Designing a minibinder against a Nitrososphaerota glycine cleavage system H protein

The binder covered a face of the glycine cleavage system H protein built from short strands and the loops between them. This surface offered an exposed strand edge, a patch of aromatic and aliphatic side chains, and a rim rich in arginine. All structures and binding outcomes described here were computed rather than measured.

Target sequence: MSERRSVQERLLTYDNLWVKIEQRSPTPMIRVGIKDTVLKTIGQVEAFRALPKGRCVNKGYPFGSIEHGRKIIILRSPVTGSIVEVNEEVIKNSQLINEDPYGKGWIAVLKPNNIEELNALL

Starting binder, 64 residues: DEEEEALMAFFANAGEVDADELLRMDRPLLRREAANKDAPDGSEKRRQIADFAEMMLERLEERR

In silico complex, binder last:
Amino acid sequence: MSERRSVQERLLTYDNLWVKIEQRSPTPMIRVGIKDTVLKTIGQVEAFRALPKGRCVNKGYPFGSIEHGRKIIILRSPVTGSIVEVNEEVIKNSQLINEDPYGKGWIAVLKPNNIEELNALL
Amino acid sequence: DEEEEALMAFFANAGEVDADELLRMDRPLLRREAANKDAPDGSEKRRQIADFAEMMLERLEERR
């Protein structure tokens, strides 16, 4: 078993988000959600909102928000590209973010304009 | 427009905001910025901020 370079070294992060590269045809995409370490700090997510599918986003600029009490956490895109999916189940039931942050609690899938941008996440 | 530039800078730099602070934000400015989301020759960053401002206005209305 030659996994000195374990798959866990590939857990990508950006700001408050975990990032997973999904190899899709015709181009790779990224799936994002809220890191569990961030969730431990902010507590129960009471709402999640995002710009709708189809919108263009710029790296470092806001695409969504999560809320707890009076705090609103601004979520920023890891890439310049577009929103291809927003998790509507999380919109309806933001508790999924806390219950299963790396699974059912994913929040968006983004398509980078330039796949070379993904190198900055590695 | 200086007001629009200030709003862009606020959303570009804020990581976290207080909801009460947002409720005190100038709603006419936010509505004007949200209307820019459809501007045909605005920058992509400007359009993104405008879309986000509209989303935040809608969320504030839901909370109240």

In the starting model, binder residues G15 to A19 ran along the target's R70 to I74, pairing backbone to backbone. The end of the binder's first helix met target Y61, I74 and R76. Its fourth helix lay across the neighboring surface, with F52 against target P62, F63, G64 and I74, and salt bridges reaching target R49, R55 and E67. Each variant was made from the best design so far, called the baseline, and compared with it.

1. E44->A was predicted to be harmless, with no gain either. The glutamate, in the binder's fourth helix, had only grazed target N58, and the alanine hydrogen-bonded to that residue through its backbone. The acidic side chain seemed dispensable, and the baseline stayed as it was.

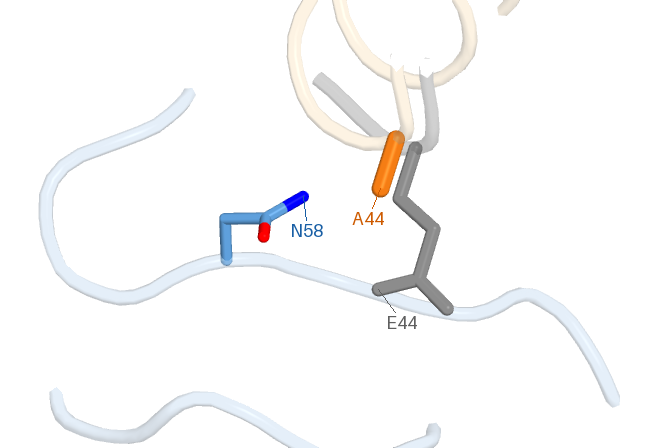
E44->A beside target N58, with the old side chain in gray, the new one in orange and target residues in blue. In every panel, a dashed line is a polar contact in that particular model; the text counts only contacts that most of the models share.

2. F11->L/D26->N/G42->V outperformed the baseline in silico and replaced it. At the end of the binder's first helix, leucine kept the backbone hydrogen bond to target R76 but gave up the phenylalanine's contact with target I74. The other two edits lay in loops with no lasting contact with the target. Binder E16 also traded its salt bridge to target K71 for a hydrogen bond to H68. These changes did not clearly explain the gain, and no single edit could be credited.

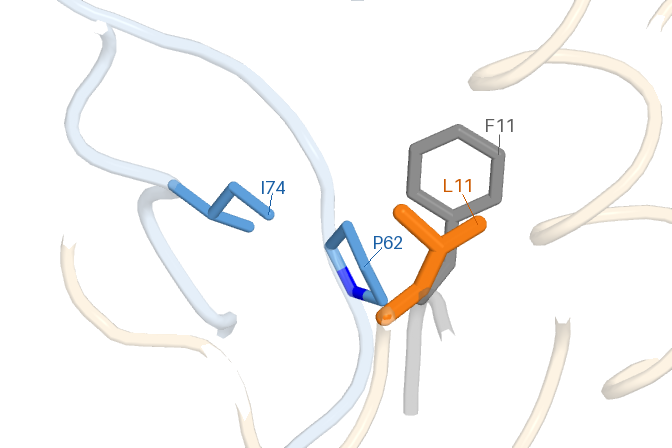
F11->L with target P62 and I74.

3. Q48->L made no appreciable difference in silico and was not kept. From the binder's fourth helix, the glutamine had rested against target V57 and Y61 and hydrogen-bonded to N58 and to the backbone at N58, Y61 and P62. Leucine lost those bonds and lay against target C56, V57 and N58. Nonpolar contact may have compensated for the lost polar network.

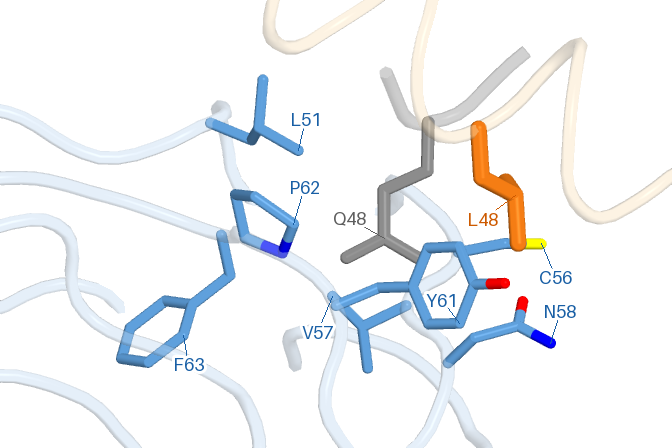
Q48->L among target L51, C56, V57, N58, Y61, P62 and F63.

4. Q48->N was predicted to be harmless, leaving the baseline in place. The shorter amide kept the contact with target V57 and the hydrogen bonds to N58 and P62, but no longer engaged Y61. The site apparently accepted modestly sized side chains, whether polar or nonpolar.

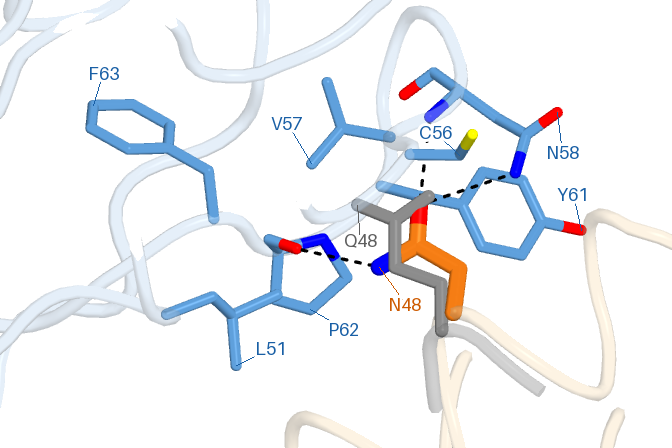
Q48->N with target L51, C56, V57, N58 and Y61 to F63.

5. With E16->M/R59->K, the design underperformed in silico and was set aside. On the binder's strand, methionine still touched target K71 and I73 and added T41 and I42, but lost the glutamate's hydrogen bond to H68. In the fourth helix, lysine preserved the arginine's salt bridge to target E67. Binder G15 lost its backbone pairing with target I74, and binder A12 and A14 their bonds to R76. A disturbed strand edge was a plausible cause, though the two edits were not separated.

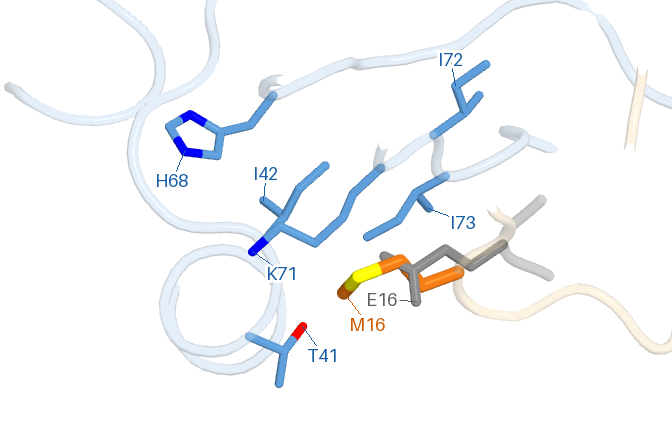
E16->M with target T41, I42, H68, K71, I72 and I73.

6. L11->F was predicted to be helpful and became the baseline. The restored ring lay against target P62 and I74, where leucine had offered only a backbone bond to R76. Binder A14 also met target I74 and G15 paired with I72 instead of I74, while the backbone bonds to R76 disappeared. The larger ring probably covered this nonpolar patch better. Because this edit stood alone, it also suggested that the gain in variant 2 had come from D26->N, G42->V or both, which were carried forward.

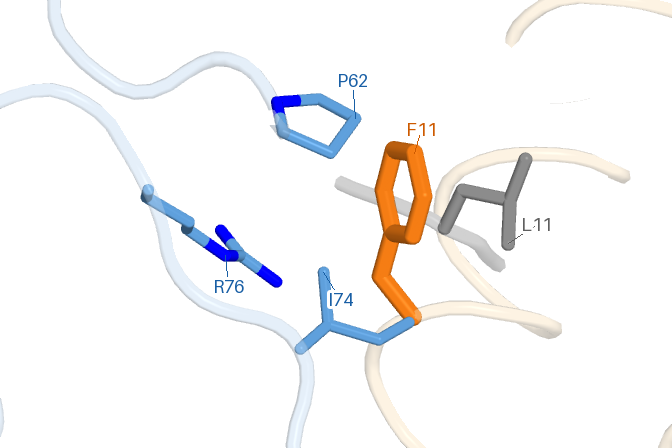
L11->F with target P62, I74 and R76.

7. P28->D/R32->K underperformed the baseline in silico and was dropped. Both positions lay in the binder's third helix and had no persistent contact with the target before or after. The interface offered no explanation, although an effect on the binder's own fold was possible.

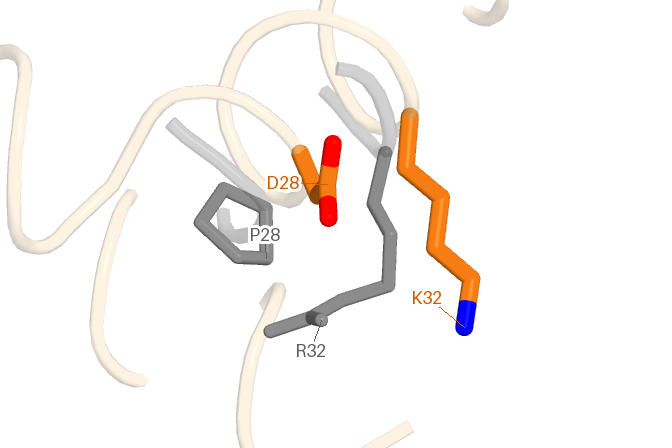
P28->D/R32->K, with no target residue near enough to be drawn.

8. E44->N/Q48->Y/R59->Q was predicted to be strongly harmful and was discarded. All three edits lay in the fourth helix, and the binder shifted on the target. N44 lost the faint contact with target N58. Y48 reached target L51, V57 and Y61, but of the glutamine's hydrogen bonds it kept only that to the P62 backbone. Q59 hydrogen-bonded to target S65 and forfeited the salt bridge to E67. Since leucine at 48 had shed the hydrogen bonds without cost, the tyrosine's bulk or the lost charge pair were likelier causes.

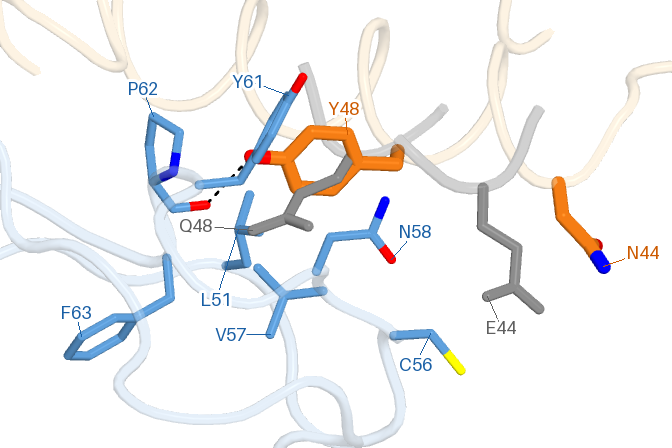
Q48->Y and E44->N near target L51, C56, V57, N58 and Y61 to F63.

9. F11->L/D51->E underperformed in silico, so the baseline held. Leucine only brushed target P62 and I74, which the phenylalanine had covered. In the fourth helix, glutamate maintained the salt bridge to target R55 but lost the aspartate's contact with target L51. The result agreed with variant 6, though a cost from the longer acid could not be excluded.

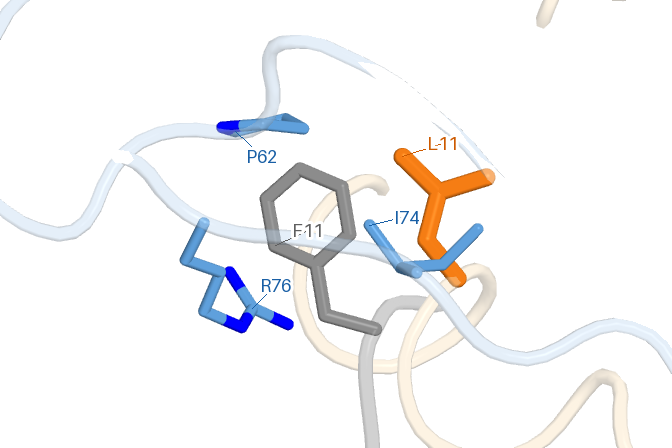
F11->L near target P62, I74 and R76.

10. D1->S/F11->L/R64->Q was predicted to be harmful and was not retained. The binder's two terminal residues stayed clear of the target in either form. Leucine again exchanged the ring's contacts with target P62 and I74 for a backbone bond to R76, and binder A12 and A14 bonded to R76 as well. Those bonds apparently did not make up for the missing ring.

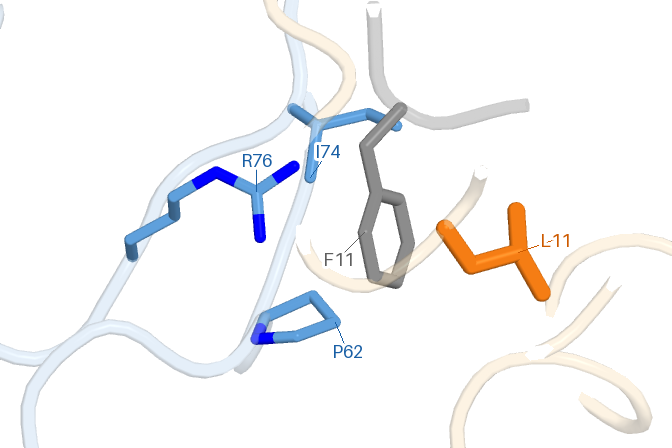
F11->L alongside target P62, I74 and R76.

11. F10->E/I49->L/D51->N came out level with the baseline in silico and was not adopted. In the first helix, binder position 10 lost a marginal contact with target I74. In the fourth, binder L49 leaned on target P62 where isoleucine had met Y61, and N51 gave up the salt bridge to target R55. Binder M8 gained contacts with target Y61 and P62. Either the salt bridge mattered little, or other changes offset its loss.

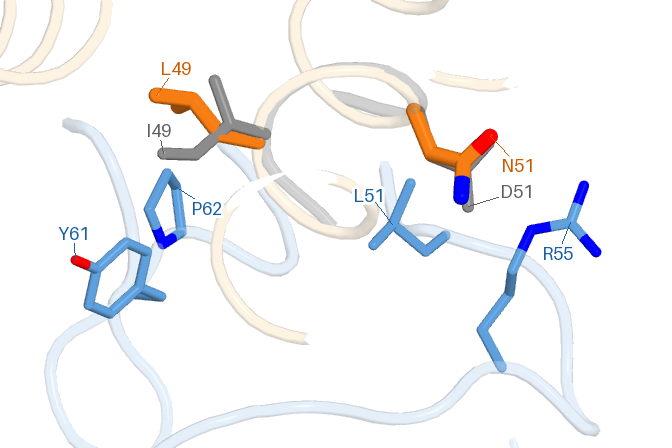
D51->N and I49->L with target L51, R55, Y61 and P62.

12. F11->L/M56->L underperformed in silico, and the baseline was unchanged. Binder L56, in the fourth helix, touched target I72 as methionine had. L11 once more bonded to target R76 through its backbone and left P62 and I74. The loss of phenylalanine was the likelier cause, given variant 6, but the edit at 56 was never tested alone.

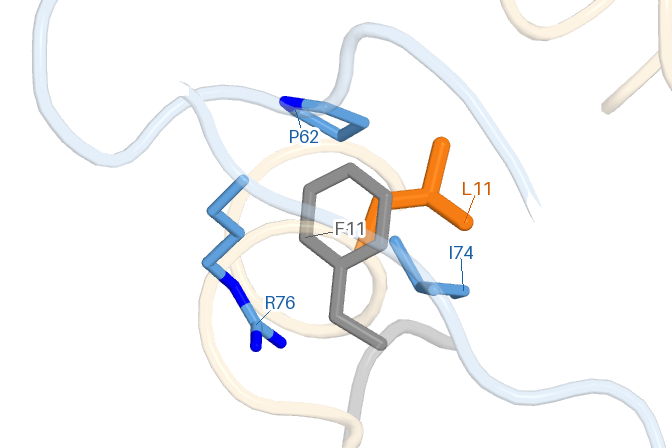
F11->L shown with target P62, I74 and R76.

13. D18->H/Q48->W was predicted to be severely harmful and was rejected. The model could not place the binder reliably, so no new contacts could be read. The edits removed a salt bridge from the binder's strand to target R70 and put a bulky indole where glutamine had fitted against target V57, N58, Y61 and P62. Crowding at 48 would agree with the tyrosine variant, but the lost acid may also have contributed.

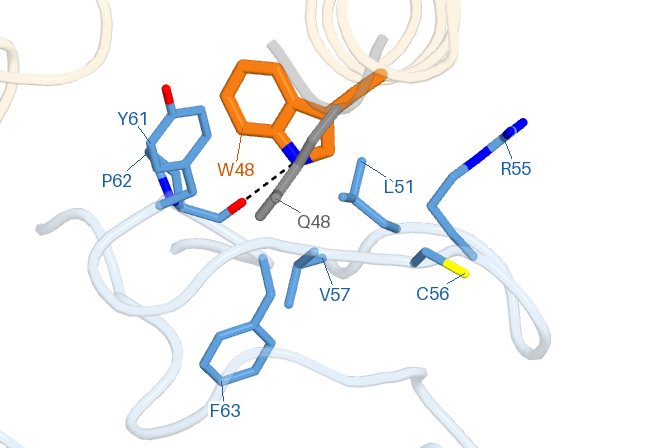
Q48->W with target L51, R55, C56, V57, Y61, P62 and F63.

14. F10->Y underperformed the baseline in silico and was not kept. The phenylalanine had just skimmed target I74, tyrosine made no stable contact, and binder A14 lost its contact with I74 too. Glutamate had also left I74 in variant 11 without a net penalty, so that small loss was a poor explanation. The cause remained unclear.

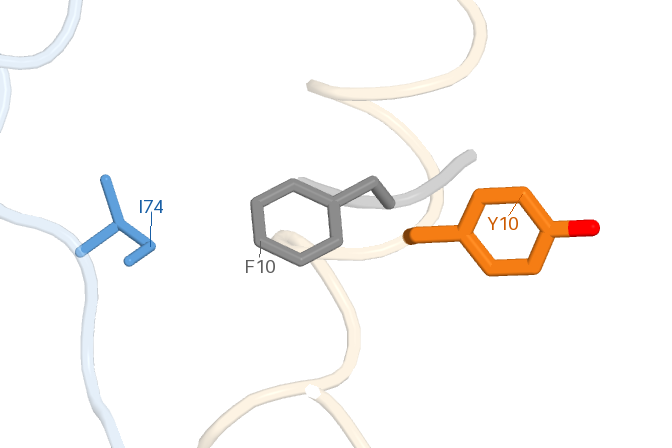
F10->Y near target I74.

15. M8->E/E33->V was predicted to be helpful and became the new baseline. Neither position, in the binder's first and third helices respectively, made a sustained contact with the target before or after. Binder K37 no longer sat close to the like charge of target R55. That may have eased repulsion, but the same separation had occurred in variants 9 and 11 without a net gain, so the contacts did not settle the cause.

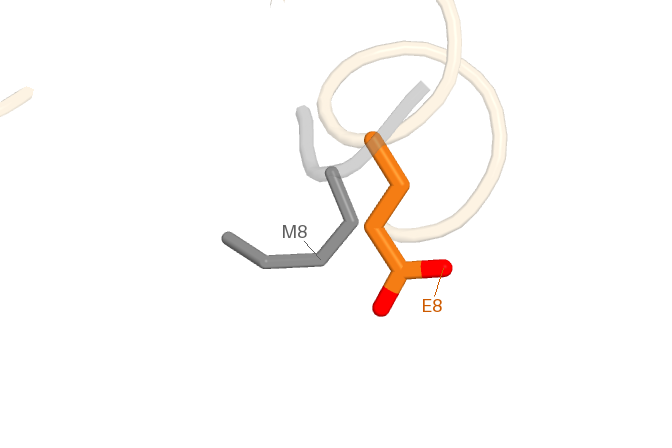
M8->E, with no target residue close enough to be shown.

16. V17->I/E62->D outperformed the baseline in silico, and both edits were carried forward. On the binder's strand, valine had made only glancing contact with target R70 and K71, whereas isoleucine paired with the I72 backbone and rested against I74. In the fourth helix, aspartate kept the salt bridge to target R49. Binder F11 left target P62 and I74, while F11, A12 and A14 regained backbone bonds to R76. The larger branched side chain, well suited to a strand, may have seated this segment better and taken over the contact with I74.

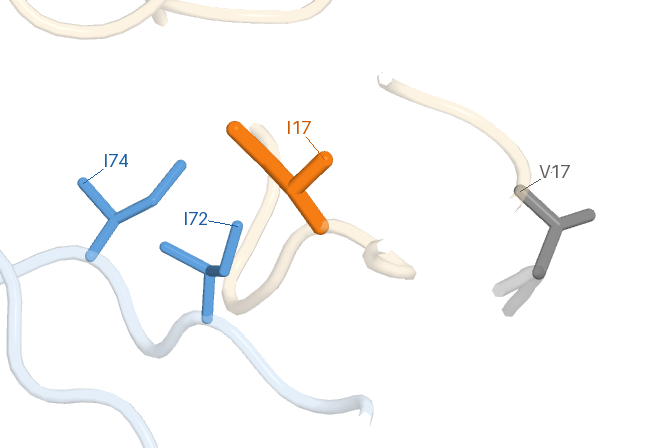
V17->I with target I72 and I74, the old binder laid onto the new pose.

17. A39->D/D62->E was predicted to be harmless but no better, and the baseline stood. Binder position 39, in a loop, remained away from the target, and either acid at 62 formed the salt bridge to target R49. This pointed to V17->I as the likelier source of the previous gain, without isolating it.

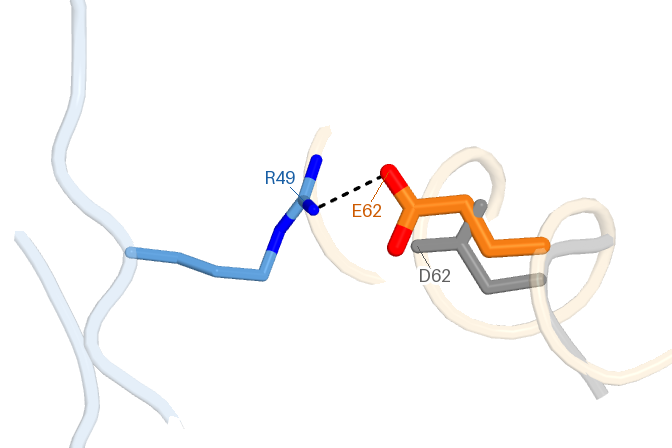
D62->E with target R49.

The best design overall was variant 16, which carried M8->E/V17->I/D26->N/E33->V/G42->V/E62->D relative to the start. It far outperformed the starting design in silico, and its interface was predicted with confidence.

Final binder: DEEEEALEAFFANAGEIDADELLRMNRPLLRRVAANKDAPDVSEKRRQIADFAEMMLERLEDRR

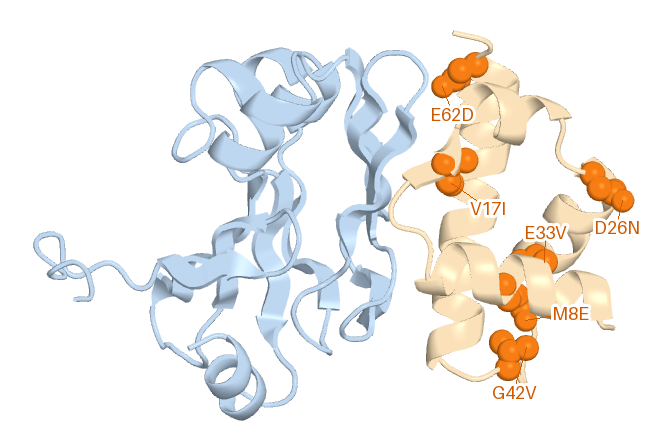
The final complex, with the target in pale blue, the binder in pale orange and the side chains that differ from the start as orange spheres.

The predictions favored a binder that paired its backbone with the target's R70 to I74 edge, with isoleucine at binder position 17 against target I74. They preferred phenylalanine to leucine at binder position 11, although that ring's contacts varied and the final model showed only its backbone bond to target R76. In the fourth helix, binder I49, F52 and M55 supplied nonpolar cover for target L51, Y61, P62 and I74, though F52 and M55 were never varied. Binder position 48 accepted glutamine, asparagine or leucine. Around the rim, the final design set acids at binder positions 20, 51 and 62 against target R70, R55 and R49, and binder R59 against target E67, with the acid at 51 appearing negotiable. The predictions argued against tyrosine at binder position 10 and against variants that combined a large aromatic at 48 with the loss of a salt bridge at 18 or 59. Positions away from the interface also moved the predicted outcome in both directions, so they could not be treated as free to change.